# Mutations of a minibinder against phosphoheptose isomerase

The target is phosphoheptose isomerase from Flavobacteriales.

Target sequence: MKDSIVLYNQIKQQVETLGFSVVNFDFDRPWGGFLVIDQQQLPLFISTFFDKIEINTSNNIKLSPKILIVNPKSRLSWQYHYRRKEIWSVYKGPIGVVKSENDLENPMGIYKSGDIITFDIQERHRLIGLEDIGIVAEIWQHIDIKNPSDEDDIVRLQDDYYRK

Starting minibinder: NDDDEDDLVNAMLMKIAKIVMKEAKGLSKEGRRVVRRAIVRLFGEKIERSELKGVLESLQALVRAAAEEDERRARQQ

Modelled complex:
């Protein structure tokens, strides 16, 4: 297939053309990569990708906007987080999602471009790439503004890449 | 081959998006939002090369319609 780095850079350019500043990115994840969007552009990010739902933007709530990219036929770990909730809008679908309130995986759901998916604190979830590259707009909703979630706030119950 | 064709279409869509975003700079905040959301849908879809001219024309028509709506609202206020 096409070189993944070329595809990821094309996606980054799309996001920049829409008016967003990408302040950081990681293209080295085994399942794909992600882009970190400038925090100051959260209103633009919400109005662009999450227009059809209400998102709490009160000053006592910290939200972190990201773009996730998943390779075809690849899947993220079966995972959960202690210090954040997540809200997804499918930017480019179809994508697969498994979610559960316990450690047992439910059947995969298929979501199309424009669909919204939400995950509560400690809700187990997994993003799955199907036939084509999948892209989601993601908002991390941190539980405690003074102790925000980060990339190390993850429990991996199962991982195709054997990461801890 | 299919990868080369997809690269060409993606490059053309990027050029279209840049043209349209530039033309939209004069719109109200609401008008720019409408145009931006249309481009998001475009990037999320599989577009064939034969559709590219129609895509550009449709987006430019959207910019014109948004500009007309801005003028209508300004007259109401």
């Amino acid at each position: 297939m096409k070189d993944s780095i070329v595809l990821y850079n094309q996606i980054k350019q799309q996001v920049e053309t829409l008016g967003f500043s990408v302040v950081n990115f990681d293209f080295d994840r085994p399942w794909g990569g992600f882009l970190v969007i400038d925090q100051q552009q959260l209103p633009l990010f919400i109005s662009t990708f999450f227009d059809k739902i209400e998102i709490n933007t009160s000053n006592n709530i910290k939200l972190s906007p990201k773009i996730l990219i998943v390779n075809p036929k690849s899947r993220l770990s079966w995972q959960y987080h202690y210090r954040r909730k997540e809200i997804w809008s499918v930017y480019k679908g179809p994508i697969g999602v498994v979610k559960s309130e316990n450690d047992l995986e439910n059947p995969m759901g298929i979501y199309k471009s424009g669909d919204i998916i939400t995950f509560d604190i400690q809700e187990r979830h997994r993003l799955i790439g199907l036939e084509d590259i999948g892209i989601v707009a993601e908002i991390w909703q941190h539980i405690d503004i003074k102790n925000p979630s980060d990339e190390d706030d993850i429990v991996r119950l199962q991982d195709d890449y054997y990461r801890k | 081959n299919d990868d080369d064709e997809d690269d060409l279409v993606n490059a053309m869509l990027m050029k279209i998006a840049k043209i349209v975003m530039k033309e939209a700079k004069g719109l109200s905040k609401e008008g720019r939002r409408v145009v931006r959301r249309a481009i998001v849908r475009l990037f999320g879809e599989k577009i064939e090369r034969s559709e590219l001219k129609g895509v550009l024309e449709s987006l430019q028509a959207l910019v014109r319609a948004a500009a007309e709506e801005d003028e209508r609202r300004a007259r109401q206020q």

The structures and binding effects described here, however plausible, are computed predictions and have not been measured.

Mutant 1. The binder takes leucine in place of Met14, a first-helix residue that rests against the target's Gln13, Gln14 and Thr17. The result is a large predicted gain, and this becomes the working design. Leu14 keeps both glutamines but leaves Thr17, which binder Lys18 now meets, while binder Asn10 settles against target Gln10. The shorter, less flexible leucine may let the helices sit together more closely.

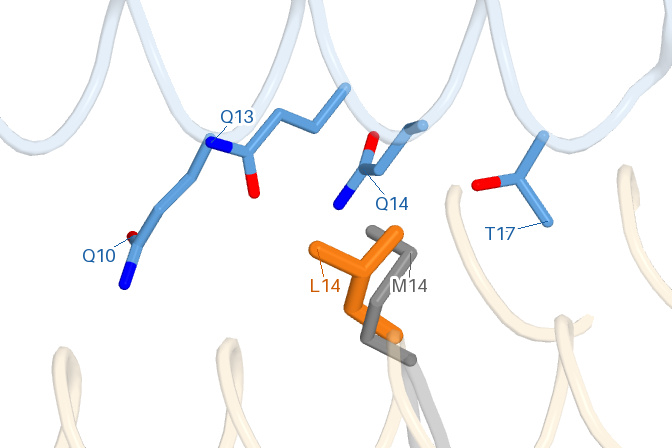
Leucine in place of Met14 near target Gln10, Gln13, Gln14 and Thr17, with the old side chain gray, the new one orange and target residues blue. The close-ups each come from a single predicted structure, whose polar contacts are dashed; the discussion ignores those that don't recur across predictions.

Mutant 2. Leucine goes in place of Asp7, which shares a backbone hydrogen bond with target Gln10, and tryptophan in place of Phe43, which meets target Gln14, Leu18 and Tyr91 from the second helix. The pair is predicted to be tolerated, without benefit, and is not kept. Leu7 adds contact with target Asp3 and Leu7, and Trp43 trades target Leu18 for Ile135. Binder Asp4 and Asp6 approach like charges on the target, so favorable and unfavorable changes may cancel.

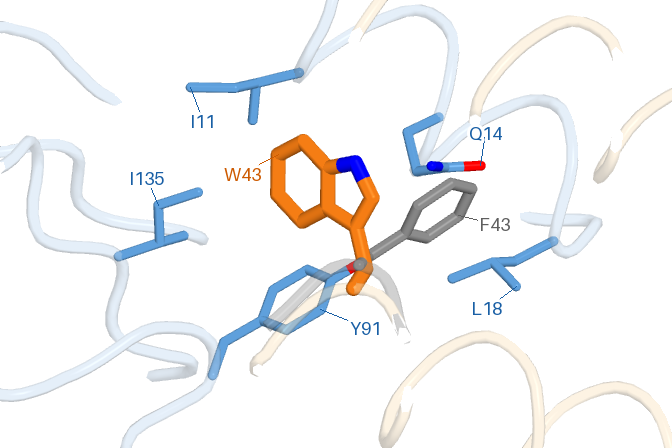
Tryptophan in place of Phe43, with target Ile11, Gln14, Leu18, Tyr91 and Ile135.

Mutant 3. The second helix receives tyrosine in place of both Arg36 and Arg37. Arg36 hydrogen-bonds to the target's Leu18 backbone and lies along Leu44 and Thr48, while Arg37 forms a salt bridge with target Asp51. A large predicted loss follows, and the working design stands. The binder can no longer be placed reliably, so its new contacts are unknown. Rigid, neutral rings probably substitute poorly for long, positively charged side chains.

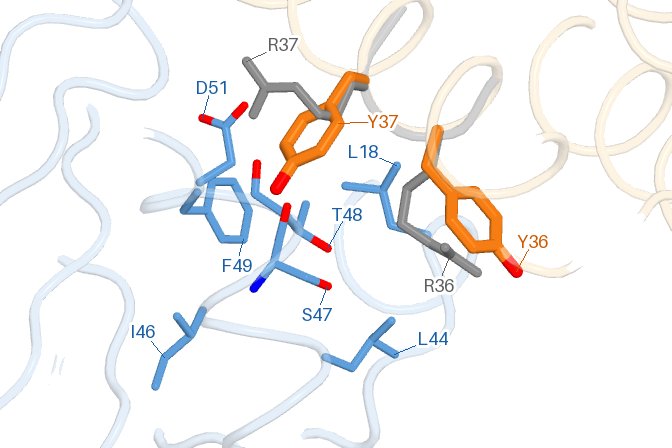
Tyrosines in place of Arg36 and Arg37, overlaid on the working design's pose, with target residues including Leu18, Leu44, Thr48 and Asp51.

Mutant 4. This mutant has phenylalanine in place of Leu14, which touches target Gln13 and Gln14, and threonine in place of Lys18, which touches target Thr17. It is predicted to be strongly damaging and is set aside. Phe14 still meets both glutamines, but Thr18 hardly reaches Thr17. Binder Asn10 and Phe43 lose their packing against target Gln10 and Leu18, respectively. The bulky ring may wedge the helices apart, although the shortened residue 18 could also be responsible.

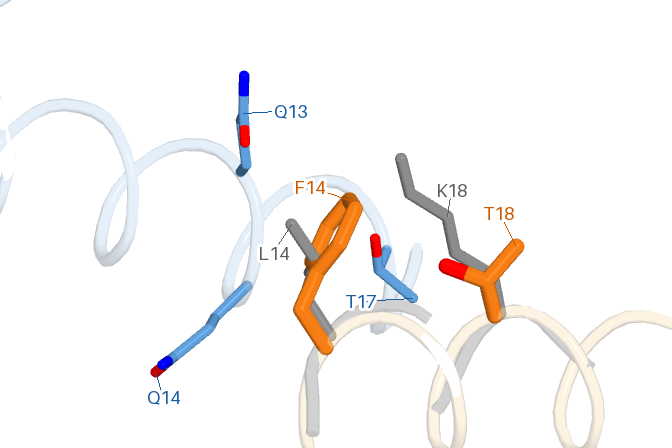
Phenylalanine in place of Leu14 and threonine in place of Lys18, with target Gln13, Gln14 and Thr17.

Mutant 5. Histidine stands in place of Asn10, a hydrogen-bond partner of target Gln10, and aspartate in place of Phe43, which lies against target Gln14, Leu18 and Tyr91. The predicted loss is large, and neither mutation is retained. No dependable bound arrangement emerges. Burying a carboxylate beside leucine and tyrosine is a likely cost, but its effect cannot be separated from that of the histidine.

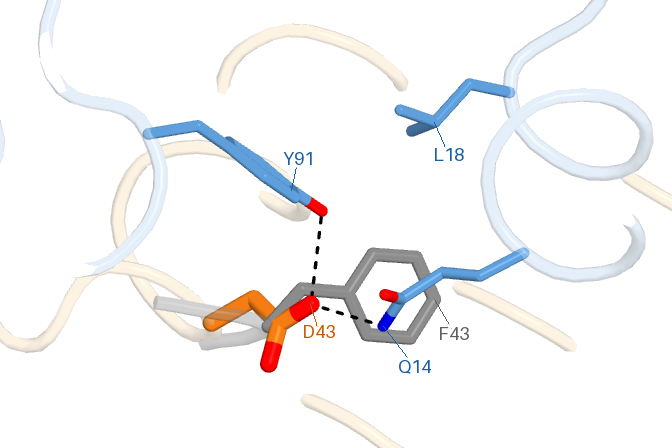
Aspartate in place of Phe43, with target Gln14, Leu18 and Tyr91.

Mutant 6. Lysine appears in place of binder Asp3, which has no lasting target contact, and in place of Arg36, which spans target Leu18, Leu44 and Thr48. The combination is predicted to be damaging and is dropped. Lys3 only grazes target Asp3. Lys36 keeps the backbone hydrogen bond and touches Leu18 and Thr48, but misses Leu44. Positive charge alone may not replace arginine's reach and broad, flat tip, though neither mutation is tested alone.

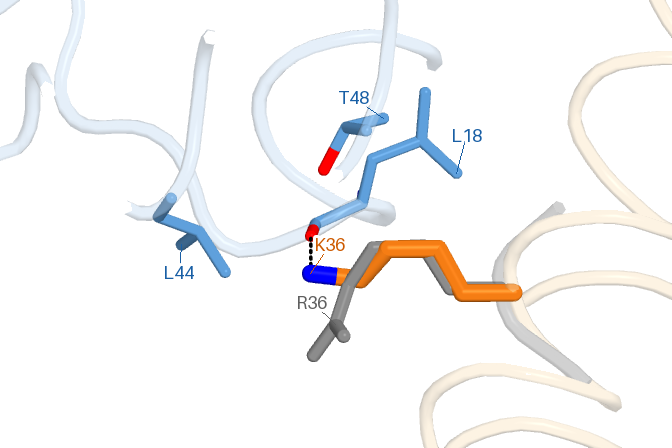
Lysine in place of Arg36, with target Leu18, Leu44 and Thr48.

Mutant 7. A binder loop takes tryptophan in place of Glu45, which only brushes target Lys92. This brings a large predicted loss, so the glutamate stays. Trp45 is similarly marginal to Lys92. Elsewhere, binder Asn10 loses its hydrogen bond and packing with target Gln10, while Arg36 gains contact with target Leu18. The local contacts do not explain so large an effect.

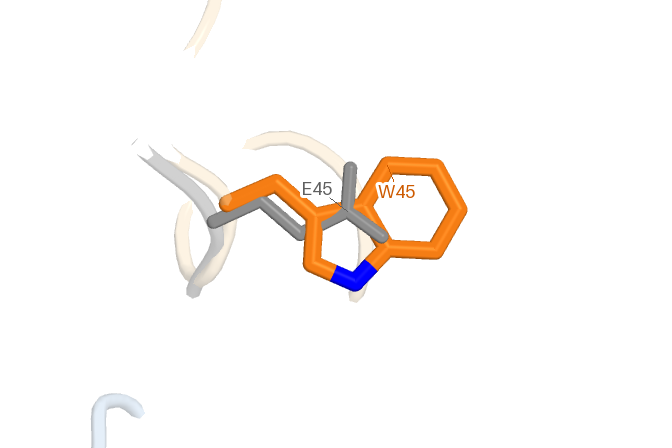
Tryptophan in place of Glu45, with no target residue near enough to be drawn.

Mutant 8. The first helix carries asparagine in place of Asp3, which lacks a stable partner, and leucine in place of Asp7, which has the backbone hydrogen bond with target Gln10. Together they are predicted to be advantageous, and both enter the working design. Asn3 touches and hydrogen-bonds to target Asp3. Binder Leu7 keeps the backbone bond and nestles against target Asp3, Val6 and Leu7. The extended interface apparently outweighs any repulsion as binder Asp4 nears target Asp3.

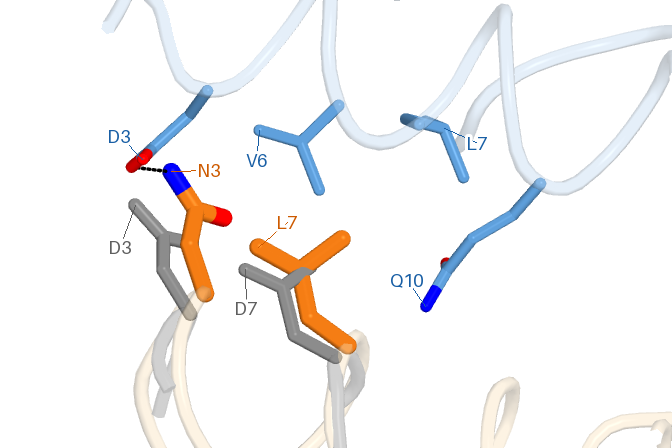
Asparagine in place of Asp3 and leucine in place of Asp7, with target Asp3, Val6, Leu7 and Gln10.

Mutant 9. The single mutation is alanine in place of Arg36, the residue that bonds to the target's Leu18 backbone and leans on Leu44 and Thr48. It is predicted to be severely damaging and goes no further. Ala36 makes only glancing contact with Leu18. Binder Arg33 and Arg37 pick up hydrogen bonds to target Ser47, while Glu45 loses a backbone bond with target Lys92. Because this mutation stands alone, it suggests that Arg36 is an anchor for which its neighbors cannot compensate.

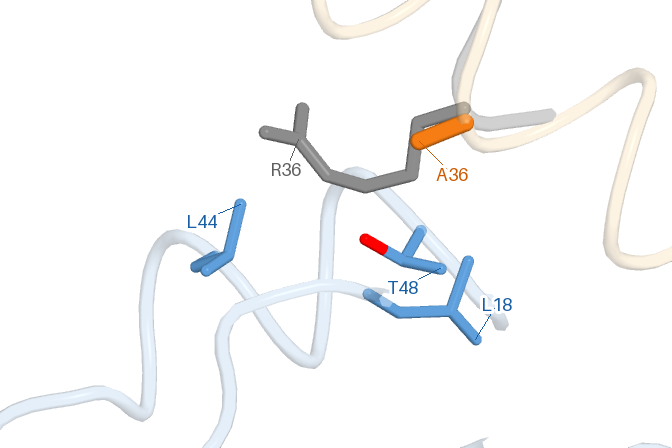
Alanine in place of Arg36, with target Leu18, Leu44 and Thr48.

Mutant 10. Aspartate returns in place of Asn3, which touches and hydrogen-bonds to target Asp3. Predicted binding is essentially unchanged, and the working design keeps asparagine. The restored aspartate loses those contacts and sits near a like charge, perhaps cheaply because the helix end is exposed to water. This points to binder Leu7 as the main source of the gain in mutant 8, and hints that Trp43 offsets it in mutant 2.

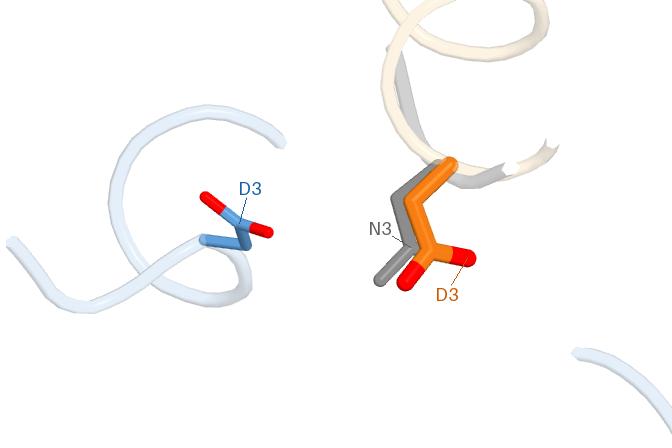
Aspartate in place of Asn3, with target Asp3.

Mutant 11. The second helix has alanine in place of Arg33, which forms a salt bridge with target Asp51, and valine in place of Leu42, which has no persistent target contact. There is a predicted gain, and both mutations are carried forward. Neither new residue engages the target consistently, but binder Arg37 adds a hydrogen bond to the target's Ser47 backbone and contact with Thr48. Removing a competitor for Asp51 may let Arg37 settle better, although Val42 could contribute through the binder's own packing.

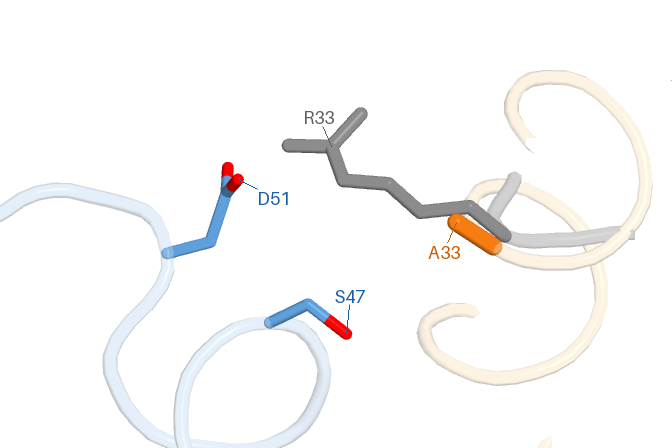
Alanine in place of Arg33, with target Ser47 and Asp51.

Mutant 12. Valine sits in place of Ile39, a second-helix residue that touches target Leu18. The mutation is predicted to be tolerated, with no advantage, and isoleucine remains. Val39 still reaches Leu18, so the extra carbon of isoleucine seems to add little.

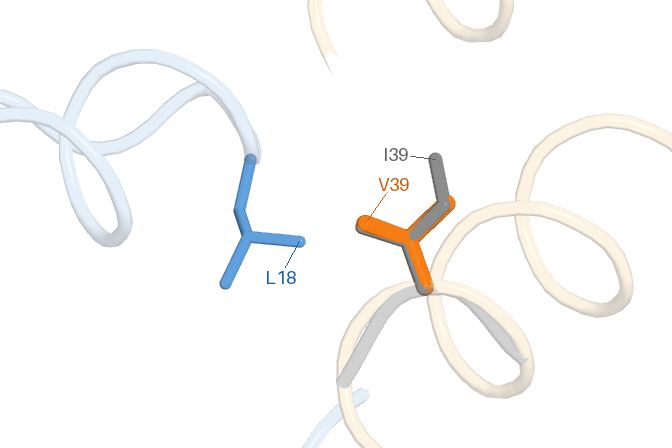
Valine in place of Ile39, with target Leu18.

Mutant 13. Threonine goes in place of Ala17, which skims target Thr17 from the first helix, and histidine in place of Phe43, the partner of target Gln14, Leu18 and Tyr91. The predicted effect is neutral, leaving the working design as it is. Binder Thr17 touches target Gln14 and Thr17 and hydrogen-bonds to the glutamine. His43 keeps Gln14 and Tyr91, hydrogen-bonds to the tyrosine and makes a backbone bond with target Lys92. However, both it and binder Val40 lose Leu18, so the new polar bonds may merely repay lost hydrophobic contact.

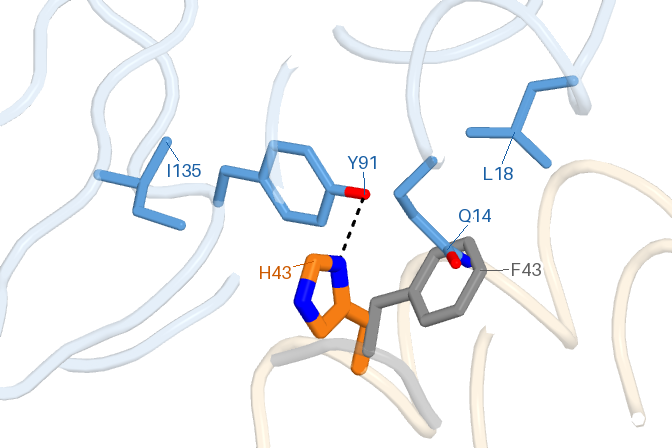
Histidine in place of Phe43, with target Gln14, Leu18, Tyr91 and Ile135.

Mutant 14. The mutations are asparagine in place of Arg36, which contacts target Leu18, Leu44 and Thr48, and methionine in place of Arg37, which contacts target Ser47, Thr48 and Asp51. They give a predicted loss and are not adopted. Asn36 hydrogen-bonds to the Leu18 backbone and Thr48 but falls short of Leu44. Met37 lies against Thr48 and Asp51 without the salt bridge or the Ser47 bond. The surviving contacts may explain why the loss is milder than with tyrosines.

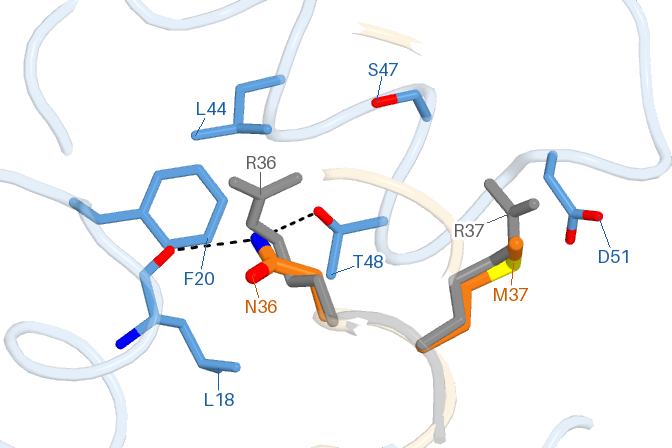
Asparagine in place of Arg36 and methionine in place of Arg37, with target residues including Leu18, Leu44, Ser47, Thr48 and Asp51.

Mutant 15. Glutamine comes in place of Leu14, which now rests on target Gln10, Gln13 and Gln14, and lysine in place of Arg37, the partner of target Ser47, Thr48 and Asp51. This pairing is predicted to be damaging, and the working design holds. Binder Gln14 hydrogen-bonds to the target's Thr17 and to the backbone of its Gln13 and Gln14, but fits closely only against Gln13. Lys37 keeps just the salt bridge. Lost packing at either position may outweigh the added bonds.

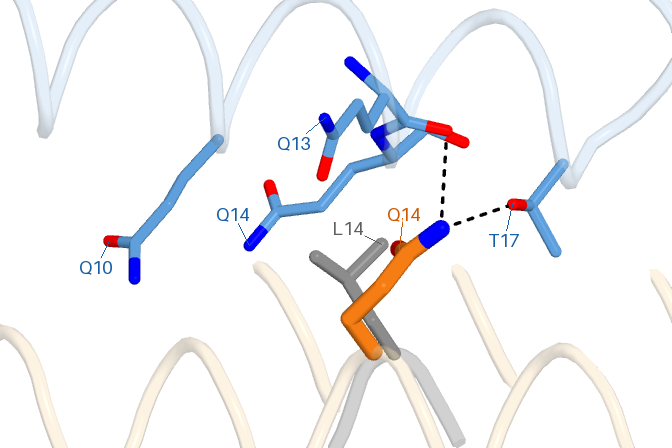
Glutamine in place of Leu14, with target Gln10, Gln13, Gln14 and Thr17.

The best design overall is mutant 11, a large predicted gain over the start with a confidently modelled interface. It differs from the start in having Asn3, Leu7, Leu14, Ala33 and Val42.

Final sequence: NDNDEDLLVNAMLLKIAKIVMKEAKGLSKEGRAVVRRAIVRVFGEKIERSELKGVLESLQALVRAAAEEDERRARQQ

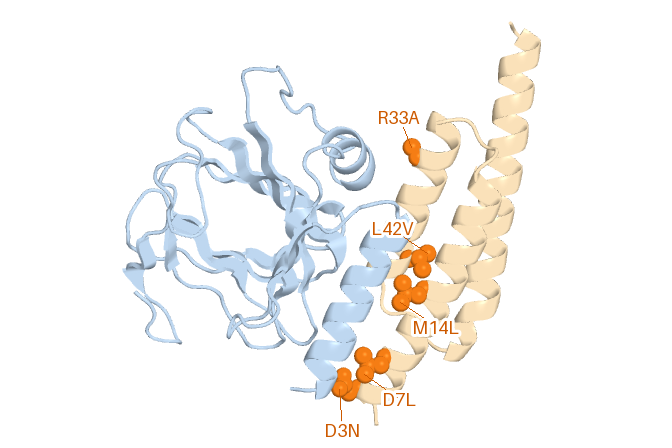
The final complex, with the target pale blue, the binder pale orange and side chains that differ from the start as orange spheres.

On the binder's first helix, the predictions favor leucine at position 14, against the target's Gln10, Gln13 and Gln14, and at position 7, against its Val6 and Leu7. Between them, binder Asn10 hydrogen-bonds to target Gln10. Position 3 accepts asparagine or aspartate.

On the second helix, they favor arginine at 36, reaching the target's Leu18 backbone, Leu44 and Thr48. Arginine also appears preferred at 37, facing target Ser47 and Asp51, although it is never changed alone. Binder Ile39, Val40 and Phe43 join Met21 of the first helix to cover the patch around target Leu18 and Tyr91. Valine serves at 39, other aromatic rings are tolerated at 43 in paired mutants, and alanine at 33 is favored together with valine at 42.

The predictions argue against alanine at 36 and tryptophan at 45. With less certainty, since the evidence comes from paired mutations, they also disfavor aspartate at 43, phenylalanine or glutamine at 14, and the other replacements tried for Arg36 and Arg37.